# Reshaping a nanobody against a Clostridium helix-turn-helix protein

The target is a DNA-binding helix-turn-helix protein from Clostridium, or possibly one domain of it. The site is mostly helical, with a largely nonpolar center and charged edges.

Target sequence: MEILTLGEKIKRRRKELDMTLKDLAADRITPGQISLVESGRSNPSMDLLEYLAGALKTSTEYLMESEETQAEKICMYYEQMAEAYILTEDYITAEKYIENAMFYAEKYNLEYRKAKNLHLRATIHKRKR

Starting nanobody: QVQLVESGGGLVQAGGSLRLSCAASGYTGGIHAMGWFRQAPGKEREGVAAMKFDSDKQLYADSVKGRFTISRDKGKNTVYLQMDSLKPEDTATYYCAAIVRISSTSSYLQWGQGTQVTVSS

This is the structural model for those sequences.
């Protein structure tokens, strides 16, 4: 799973659609300004963002989703895997998923996710007794 | 590739019983375990019971031990959750889940659509 900035989402989607900067800019904006948006050096207006979402066949919601929200979703996925393996008593596999979740929770300072994963670790130690 | 279909939810009075079923279809050869999770309003999803397919070992959350029983049909990928002595705190959406192995080092968790269990006092 990858966490992308707004500009990285735009660039990746543009390349997936085999578009040049000029193709994406069209009559709306300059290719140079698209390049600045893609590199994170310019923040697009909401009107430009709506244009870009349409041109890239995606949504403004996807483009606007923060790195923190993306990281939280990744944490929750790994936590669900860990809970399943705790329930089935595969603690080695469960701890691997907890480590993956904790990496993102710590990197993005997700306090609730950190607390949840510490609780999952404690649950493993309790069940091993 | 794997589809899970739950049934058996409903409204029941405290002290009553319900039996949930979950049938797996599609490519089921990779299923390592099946079980049940639940989510009450405003709470995170929690594990309830699981059955490991290699050993038929039954596993339970402490909150349901002695009241809930997981079982399966031999030769089928269908599991059941018998829920006895139901309490209002058992009210939740119950989700069937399967741990599906893709490779020797890779798995995913497949979810069913969920079935509502409501226990009135």
């Amino acid at each position: 799973m990858e966490i992308l900035t707004l500009g990285e989402k735009i660039k990746r989607r543009r390349k997936e659609l085999d578009m040049t900067l000029k193709d994406l800019a069209a009559d709306r904006i300059t290719p140079g300004q698209i390049s600045l948006v893609e590199s994170g050096r310019s923040n697009p207006s909401m009107d430009l963002l709506e244009y870009l979402a349409g041109a890239l066949k995606t949504s403004t919601e996807y483009l606007m989703e923060s790195e923190e929200t993306q990281a939280e979703k990744i944490c929750m996925y790994y936590e669900q895997m860990a809970e399943a393996y705790i329930l089935t008593e595969d603690y080695i596999t469960a701890e691997k998923y907890i480590e993956n979740a904790m990496f993102y929770a710590e990197k993005y300072n997700l306090e609730y996710r950190k607390a949840k994963n510490l609780h999952l670790r404690a649950t493993i130690h309790k069940r091993k007794r | 590739q794997v589809q899970l279909v739950e049934s058996g939810g409903g409204l029941v009075q405290a002290g009553g019983s319900l039996r949930l079923s979950c049938a797996a279809s599609g490519y089921t050869g990779g299923i390592h375990a099946m079980g049940w999770f639940r989510q009450a309003p405003g709470k995170e999803r929690e594990g309830v019971a699981a059955m490991k397919f290699d050993s038929d070992k039954q596993l339970y959350a402490d909150s349901v031990k002695g009241r809930f029983t997981i079982s399966r049909d031999k030769g089928k990928n269908t599991v059941y959750l018998q829920m006895d002595s139901l309490k209002p705190e058992d009210t939740a959406t119950y989700y069937c889940a399967a741990i599906v192995r893709i490779s020797s080092t890779s798995s995913y968790l497949q979810w069913g659509q969920g079935t509502q269990v409501t226990v009135s006092s």

Residues are numbered sequentially along each chain, not by an antibody scheme. All structures and binding changes here are computed predictions, not measurements.

Initially, binder F37, A50, L59, I99, L109 and W111 cover the target surface from Q80 to E89. Binder E44 forms salt bridges with target R113 and K116, as does binder K57 with target E89. Each step alters the parent sequence, meaning the best design so far.

## 1. S107→N

The replacement S107→N, in the binder's CDR3 loop, is computed to be about neutral. Asparagine, like serine, hydrogen-bonds to target Y85. Binder W111 adds a hydrogen bond to target Q80 without evident benefit, and the parent sequence stays.

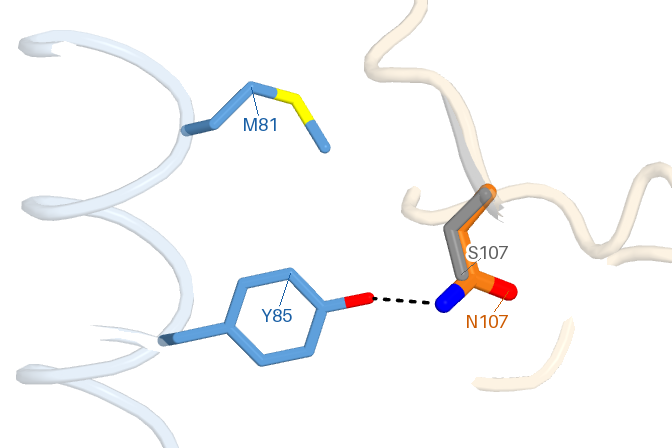
Binder S107→N beside target M81 and Y85, with the old side chain gray, the new one orange and target residues blue. Dashes in these pictures mark polar contacts in a single prediction; the text goes by what most predictions agree on, which may be fewer bonds.

## 2. S107→L

With S107→L, the nanobody is expected to be a weaker binder. Leucine rests against target Y85 but cannot hydrogen-bond through its side chain, which suggests that the polar link matters.

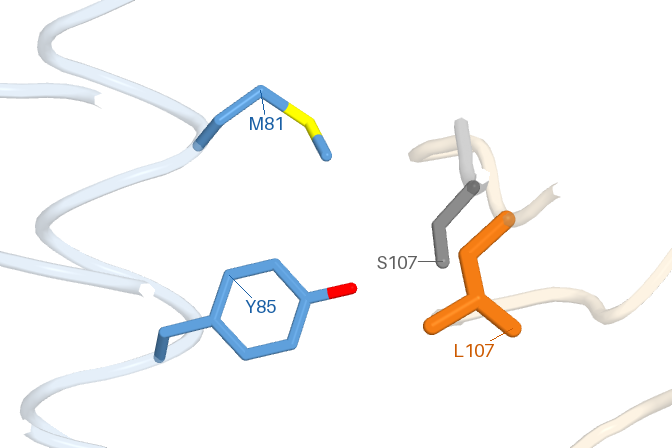
Binder S107→L near target M81 and Y85.

## 3. A33→Y and Y108→F

Together, A33→Y and Y108→F are computed to be unfavorable. In CDR1, alanine only grazes target T88, whereas tyrosine lies against A84 and T88. CDR3 position 108 stays peripheral. Binder L109 loses target A84, so the tyrosine may be displacing a useful contact.

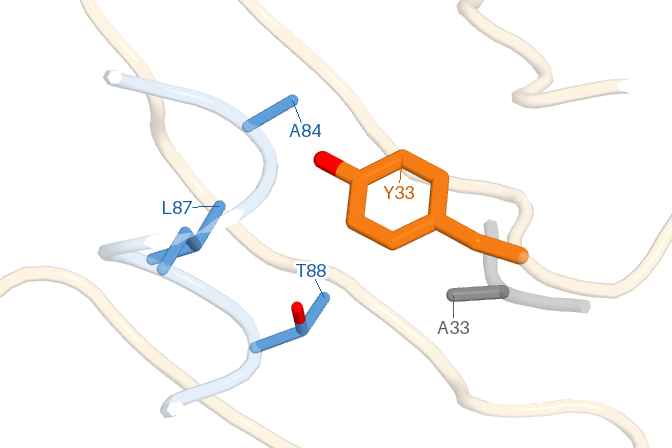
Binder A33→Y with target A84, L87 and T88.

## 4. A33→V and I99→V

The variant carrying A33→V and I99→V is expected to be a weaker binder. V33 meets target T88 and binder H32 gains target Y85. However, the shortened CDR3 residue 99 keeps only Y85, and both it and binder L109 lose target A84, which may outweigh the gains.

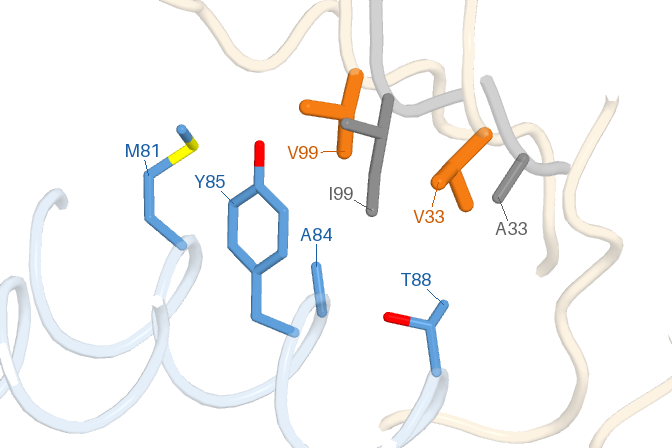
Binder I99→V and A33→V with target M81, A84, Y85 and T88.

## 5. I99→V and L109→I

Pairing I99→V with L109→I in CDR3 is computed to be strongly unfavorable. In the parent sequence, these residues cover target Q80, M81, A84 and Y85. The variant cannot be placed reliably on the target, hinting that side-chain shape matters even when hydrophobicity is preserved.

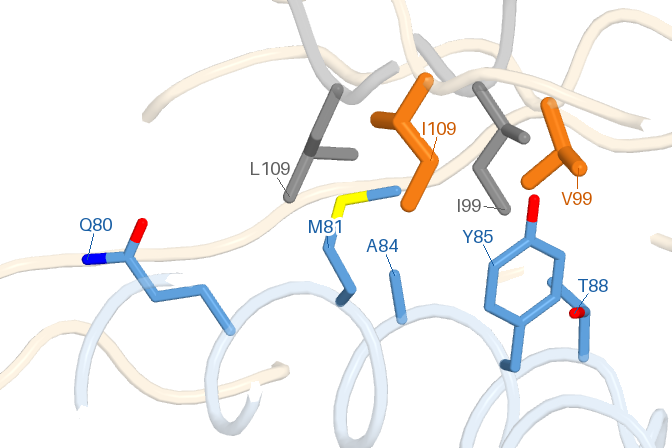
Binder L109→I and I99→V with target Q80, M81, A84, Y85 and T88.

## 6. A50→E and L109→I

After A50→E and L109→I, the design is expected to be a much weaker binder. A50, in CDR2, normally sits against target L87. A charge beside that leucine could be costly, but no dependable structure emerges and either replacement could be responsible.

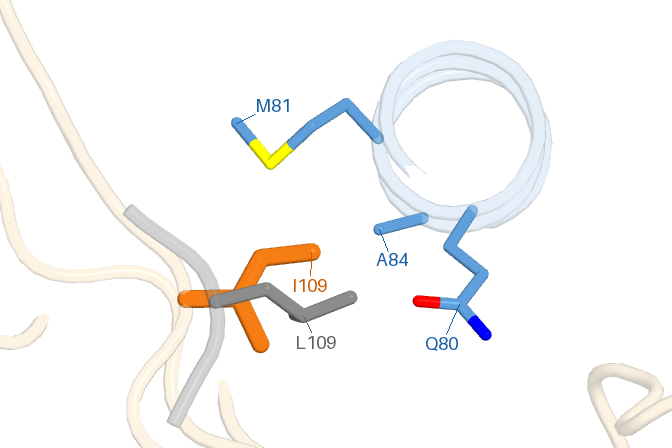
Binder L109→I with target Q80, M81 and A84.

## 7. L59→T and I99→S

The combination of L59→T and I99→S is computed to be highly unfavorable. L59, in CDR2, originally touches target L87, T88 and E89, while I99 touches A84 and Y85. Smaller polar residues plausibly give up that packing, though their placement is too uncertain to tell.

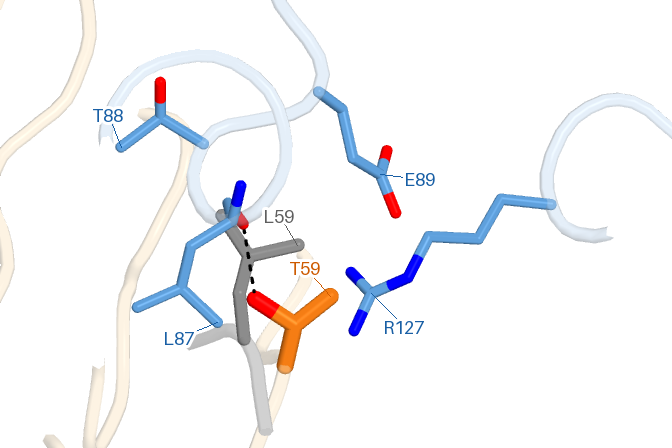
Binder L59→T with target L87, T88, E89 and R127.

## 8. Y108→V

On its own, Y108→V is computed to make little difference, so the parent sequence stands. Both residues merely brush target M81, and the aromatic ring appears dispensable.

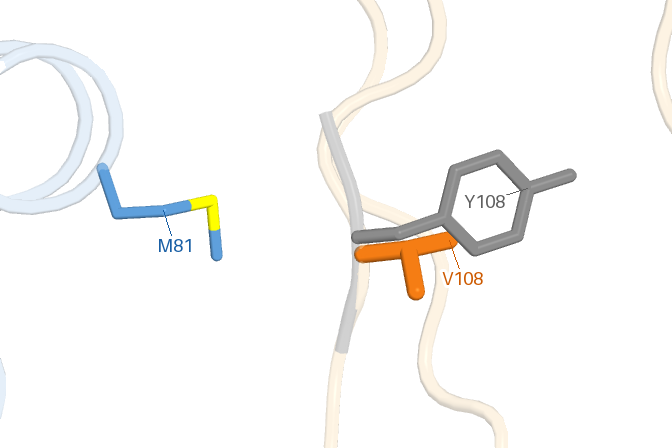
Binder Y108→V near target M81.

## 9. L109→W

The single replacement L109→W is computed to be unfavorable. Tryptophan retains target M81 and A84 and reaches Y85 and T88, but gives up Q80. Touching more residues need not help, and leucine probably fits this space better.

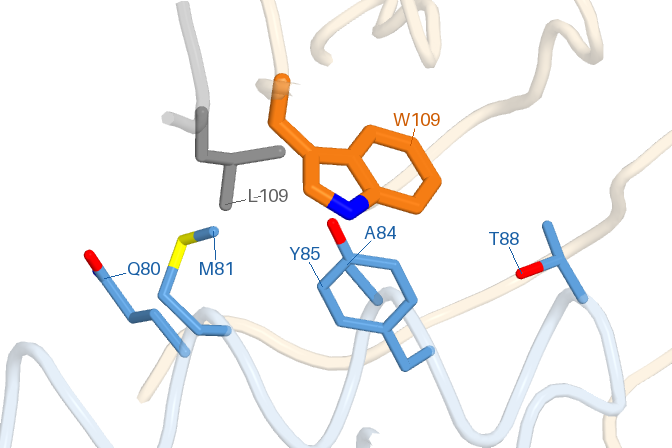
Binder L109→W among target Q80, M81, A84, Y85 and T88.

## 10. A33→Y and L109→I

A nanobody with A33→Y and L109→I is expected to be a weaker binder. Y33 makes fuller contact with target T88, but I109 holds only M81, losing Q80 and A84. Isoleucine branches closer to the backbone than leucine, which may limit its spread across the helix.

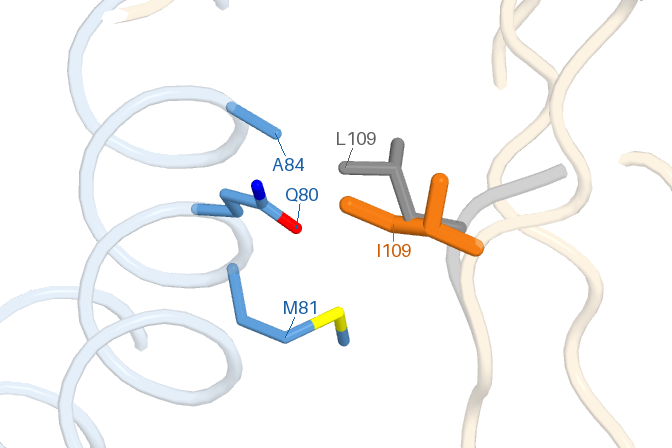
Binder L109→I beside target Q80, M81 and A84.

## 11. K52→Y and L109→I

Introducing K52→Y alongside L109→I is computed to be unfavorable. The original CDR2 lysine leans on target T88, and the leucine on Q80, M81 and A84. The new arrangement is uncertain, so contacts cannot explain the result.

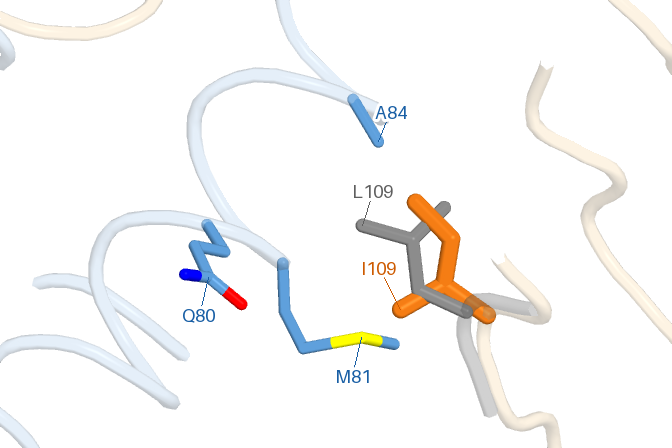
Binder L109→I shown with target Q80, M81 and A84.

## 12. I99→V and L109→F

With I99→V and L109→F, the design is expected to be a far weaker binder. Shrinking one side chain while enlarging the other may spoil their joint fit around target A84, but there is no trustworthy complex to inspect.

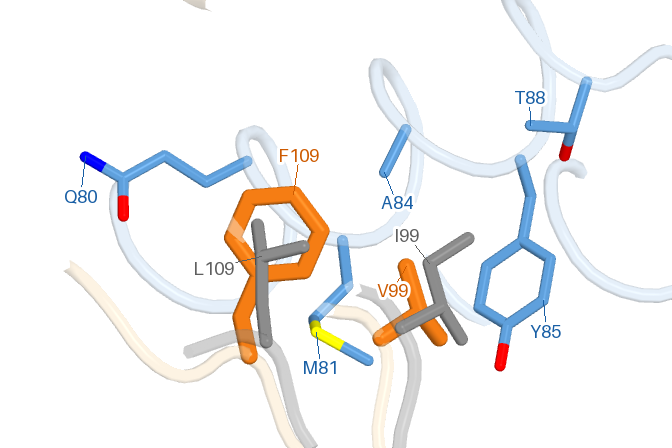
Binder L109→F and I99→V with target Q80, M81, A84, Y85 and T88.

## 13. D56→T and S107→E

The pair D56→T and S107→E is computed to be favorable, and both enter the parent sequence. Glutamate keeps the hydrogen bond to target Y85, adds one to Y97, and lies along M81 and Y85. Binder R101 also gains a hydrogen bond to Y85.

Position 56, in CDR2, has no consistent target contact before or after. Glutamate's longer reach toward the tyrosine hydroxyls is therefore the likelier explanation, although neither replacement is tested alone.

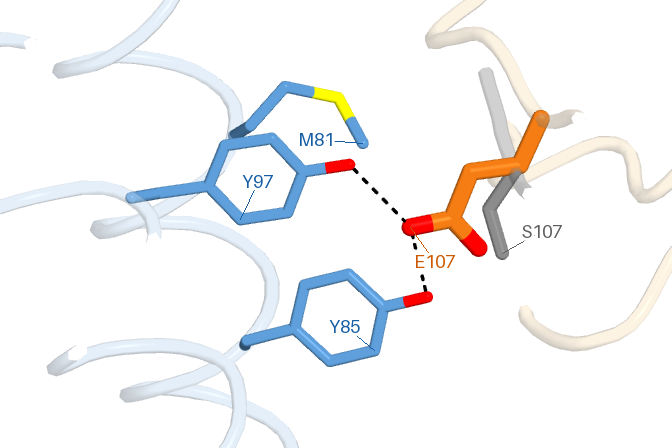
Binder S107→E with target M81, Y85 and Y97.

## 14. A50→G

A50→G yields what is expected to be a stronger binder, and it is carried forward. Without the methyl group, position 50 scarcely reaches target L87. Binder K57 settles against target E89, while binder L59 leaves target T88. These contacts do not clearly explain the gain, though extra room may let CDR2 adjust.

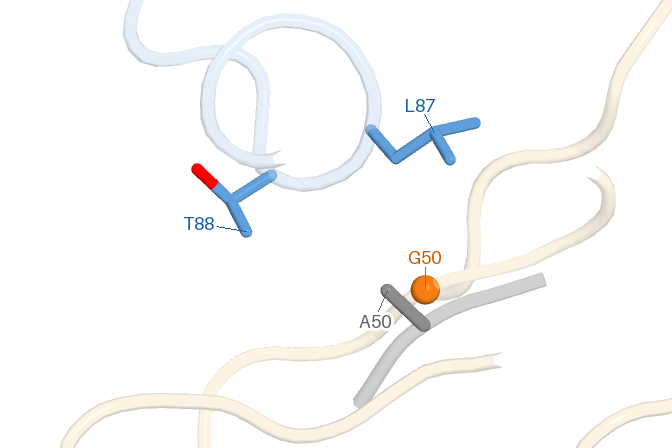
Binder A50→G near target L87 and T88.

## 15. L59→G and Y108→D

Combining L59→G with Y108→D is computed to be favorable, and this variant becomes the parent sequence. Position 59 trades side-chain packing against target L87 and E89 for a backbone-to-backbone hydrogen bond with L87. Position 108, previously only skimming target Y77 and M81, now hydrogen-bonds to Y77.

Salt bridges appear from binder K52 to target D90 and from binder D62 to target R127, and binder F37 gains target Q80. Meanwhile, binder I99 loses target A84, and binder R101 loses its bond to Y85. Removing the leucine may let the surfaces approach differently, but the two replacements' effects cannot be separated.

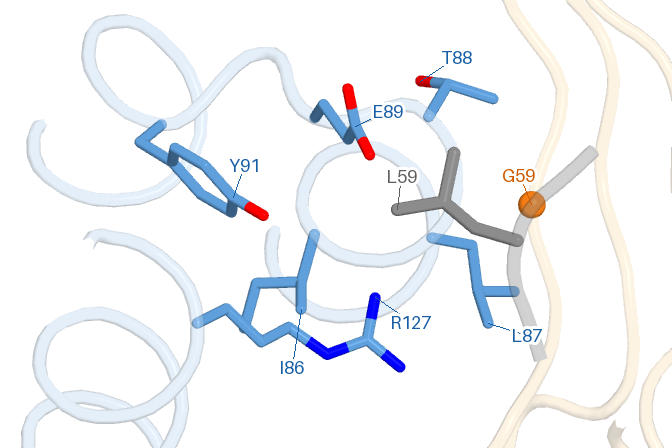
Binder L59→G with target L87, T88, E89, R127 and their neighbors.

## 16. H32→V and G59→R

The design bearing H32→V and G59→R is expected to be a much weaker binder. In CDR1, valine loses histidine's contact with target Y85. Arginine touches target L87 and forms a salt bridge with E89, but the backbone hydrogen bond disappears.

Binder I99 regains target A84, yet both it and binder E107 lose M81, and binder F37 loses Q80. The new charge pair apparently cannot offset these wider losses.

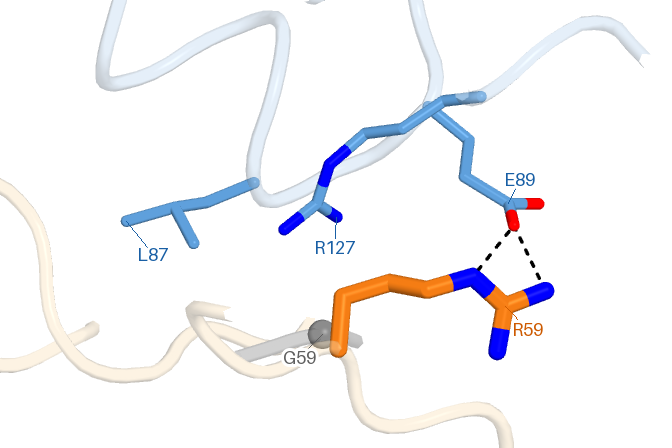
Binder G59→R with target L87, E89 and R127.

## 17. I99→K and L109→F

Making I99→K and L109→F together is computed to be unfavorable. Both new residues reach target A84, but position 99 loses M81 and position 109 loses Q80. The links from binder K52 to target D90 and binder D108 to target Y77 also vanish. Added charge or bulk at the center may disturb the edges.

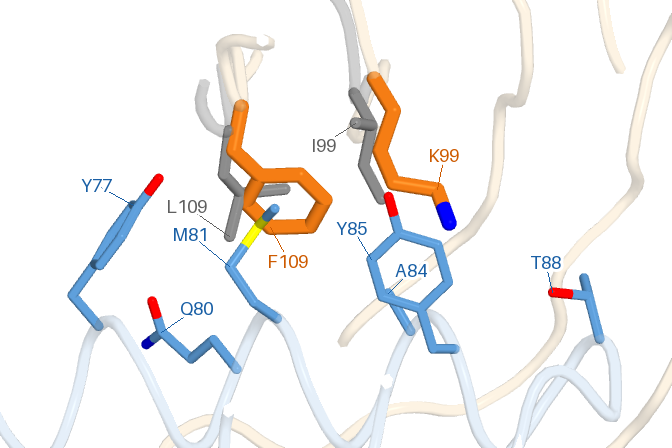
Binder L109→F and I99→K with target Y77, Q80, M81, A84, Y85 and T88.

## What this target wants from a binder

The best design comes from step 15 and carries A50→G, D56→T, L59→G, S107→E and Y108→D. It is expected to be a far stronger binder than the starting nanobody, and its interface is predicted with confidence.

Final sequence: QVQLVESGGGLVQAGGSLRLSCAASGYTGGIHAMGWFRQAPGKEREGVAGMKFDSTKQGYADSVKGRFTISRDKGKNTVYLQMDSLKPEDTATYYCAAIVRISSTSEDLQWGQGTQVTVSS

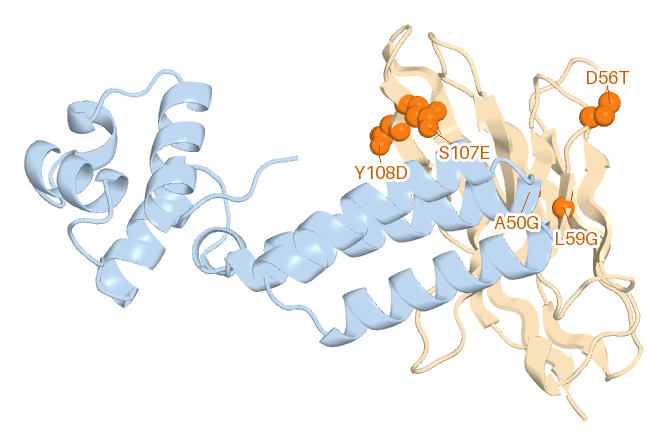
The final complex, with the target pale blue, the binder pale orange and side chains that differ from the start as orange spheres.

The predictions favor a fitted hydrophobic center, with binder I99 and L109 over target Q80, M81 and Y85, supported by framework F37 and W111. Beside it, they favor hydrogen-bond acceptors facing tyrosines: binder E107 for target Y85 and Y97, and binder D108 for target Y77. Near target L87, they prefer glycine at binder positions 50 and 59. Complementary charges line the edges, pairing binder E44 with target R113 and K116, and likewise K52 with D90, K57 with E89, and D62 with R127.

The predictions discourage leucine at binder position 107 and tryptophan at 109. Every variant that alters 99 or 109, enlarges 33 or puts arginine at 59 also fares worse, although most of that evidence comes from paired replacements.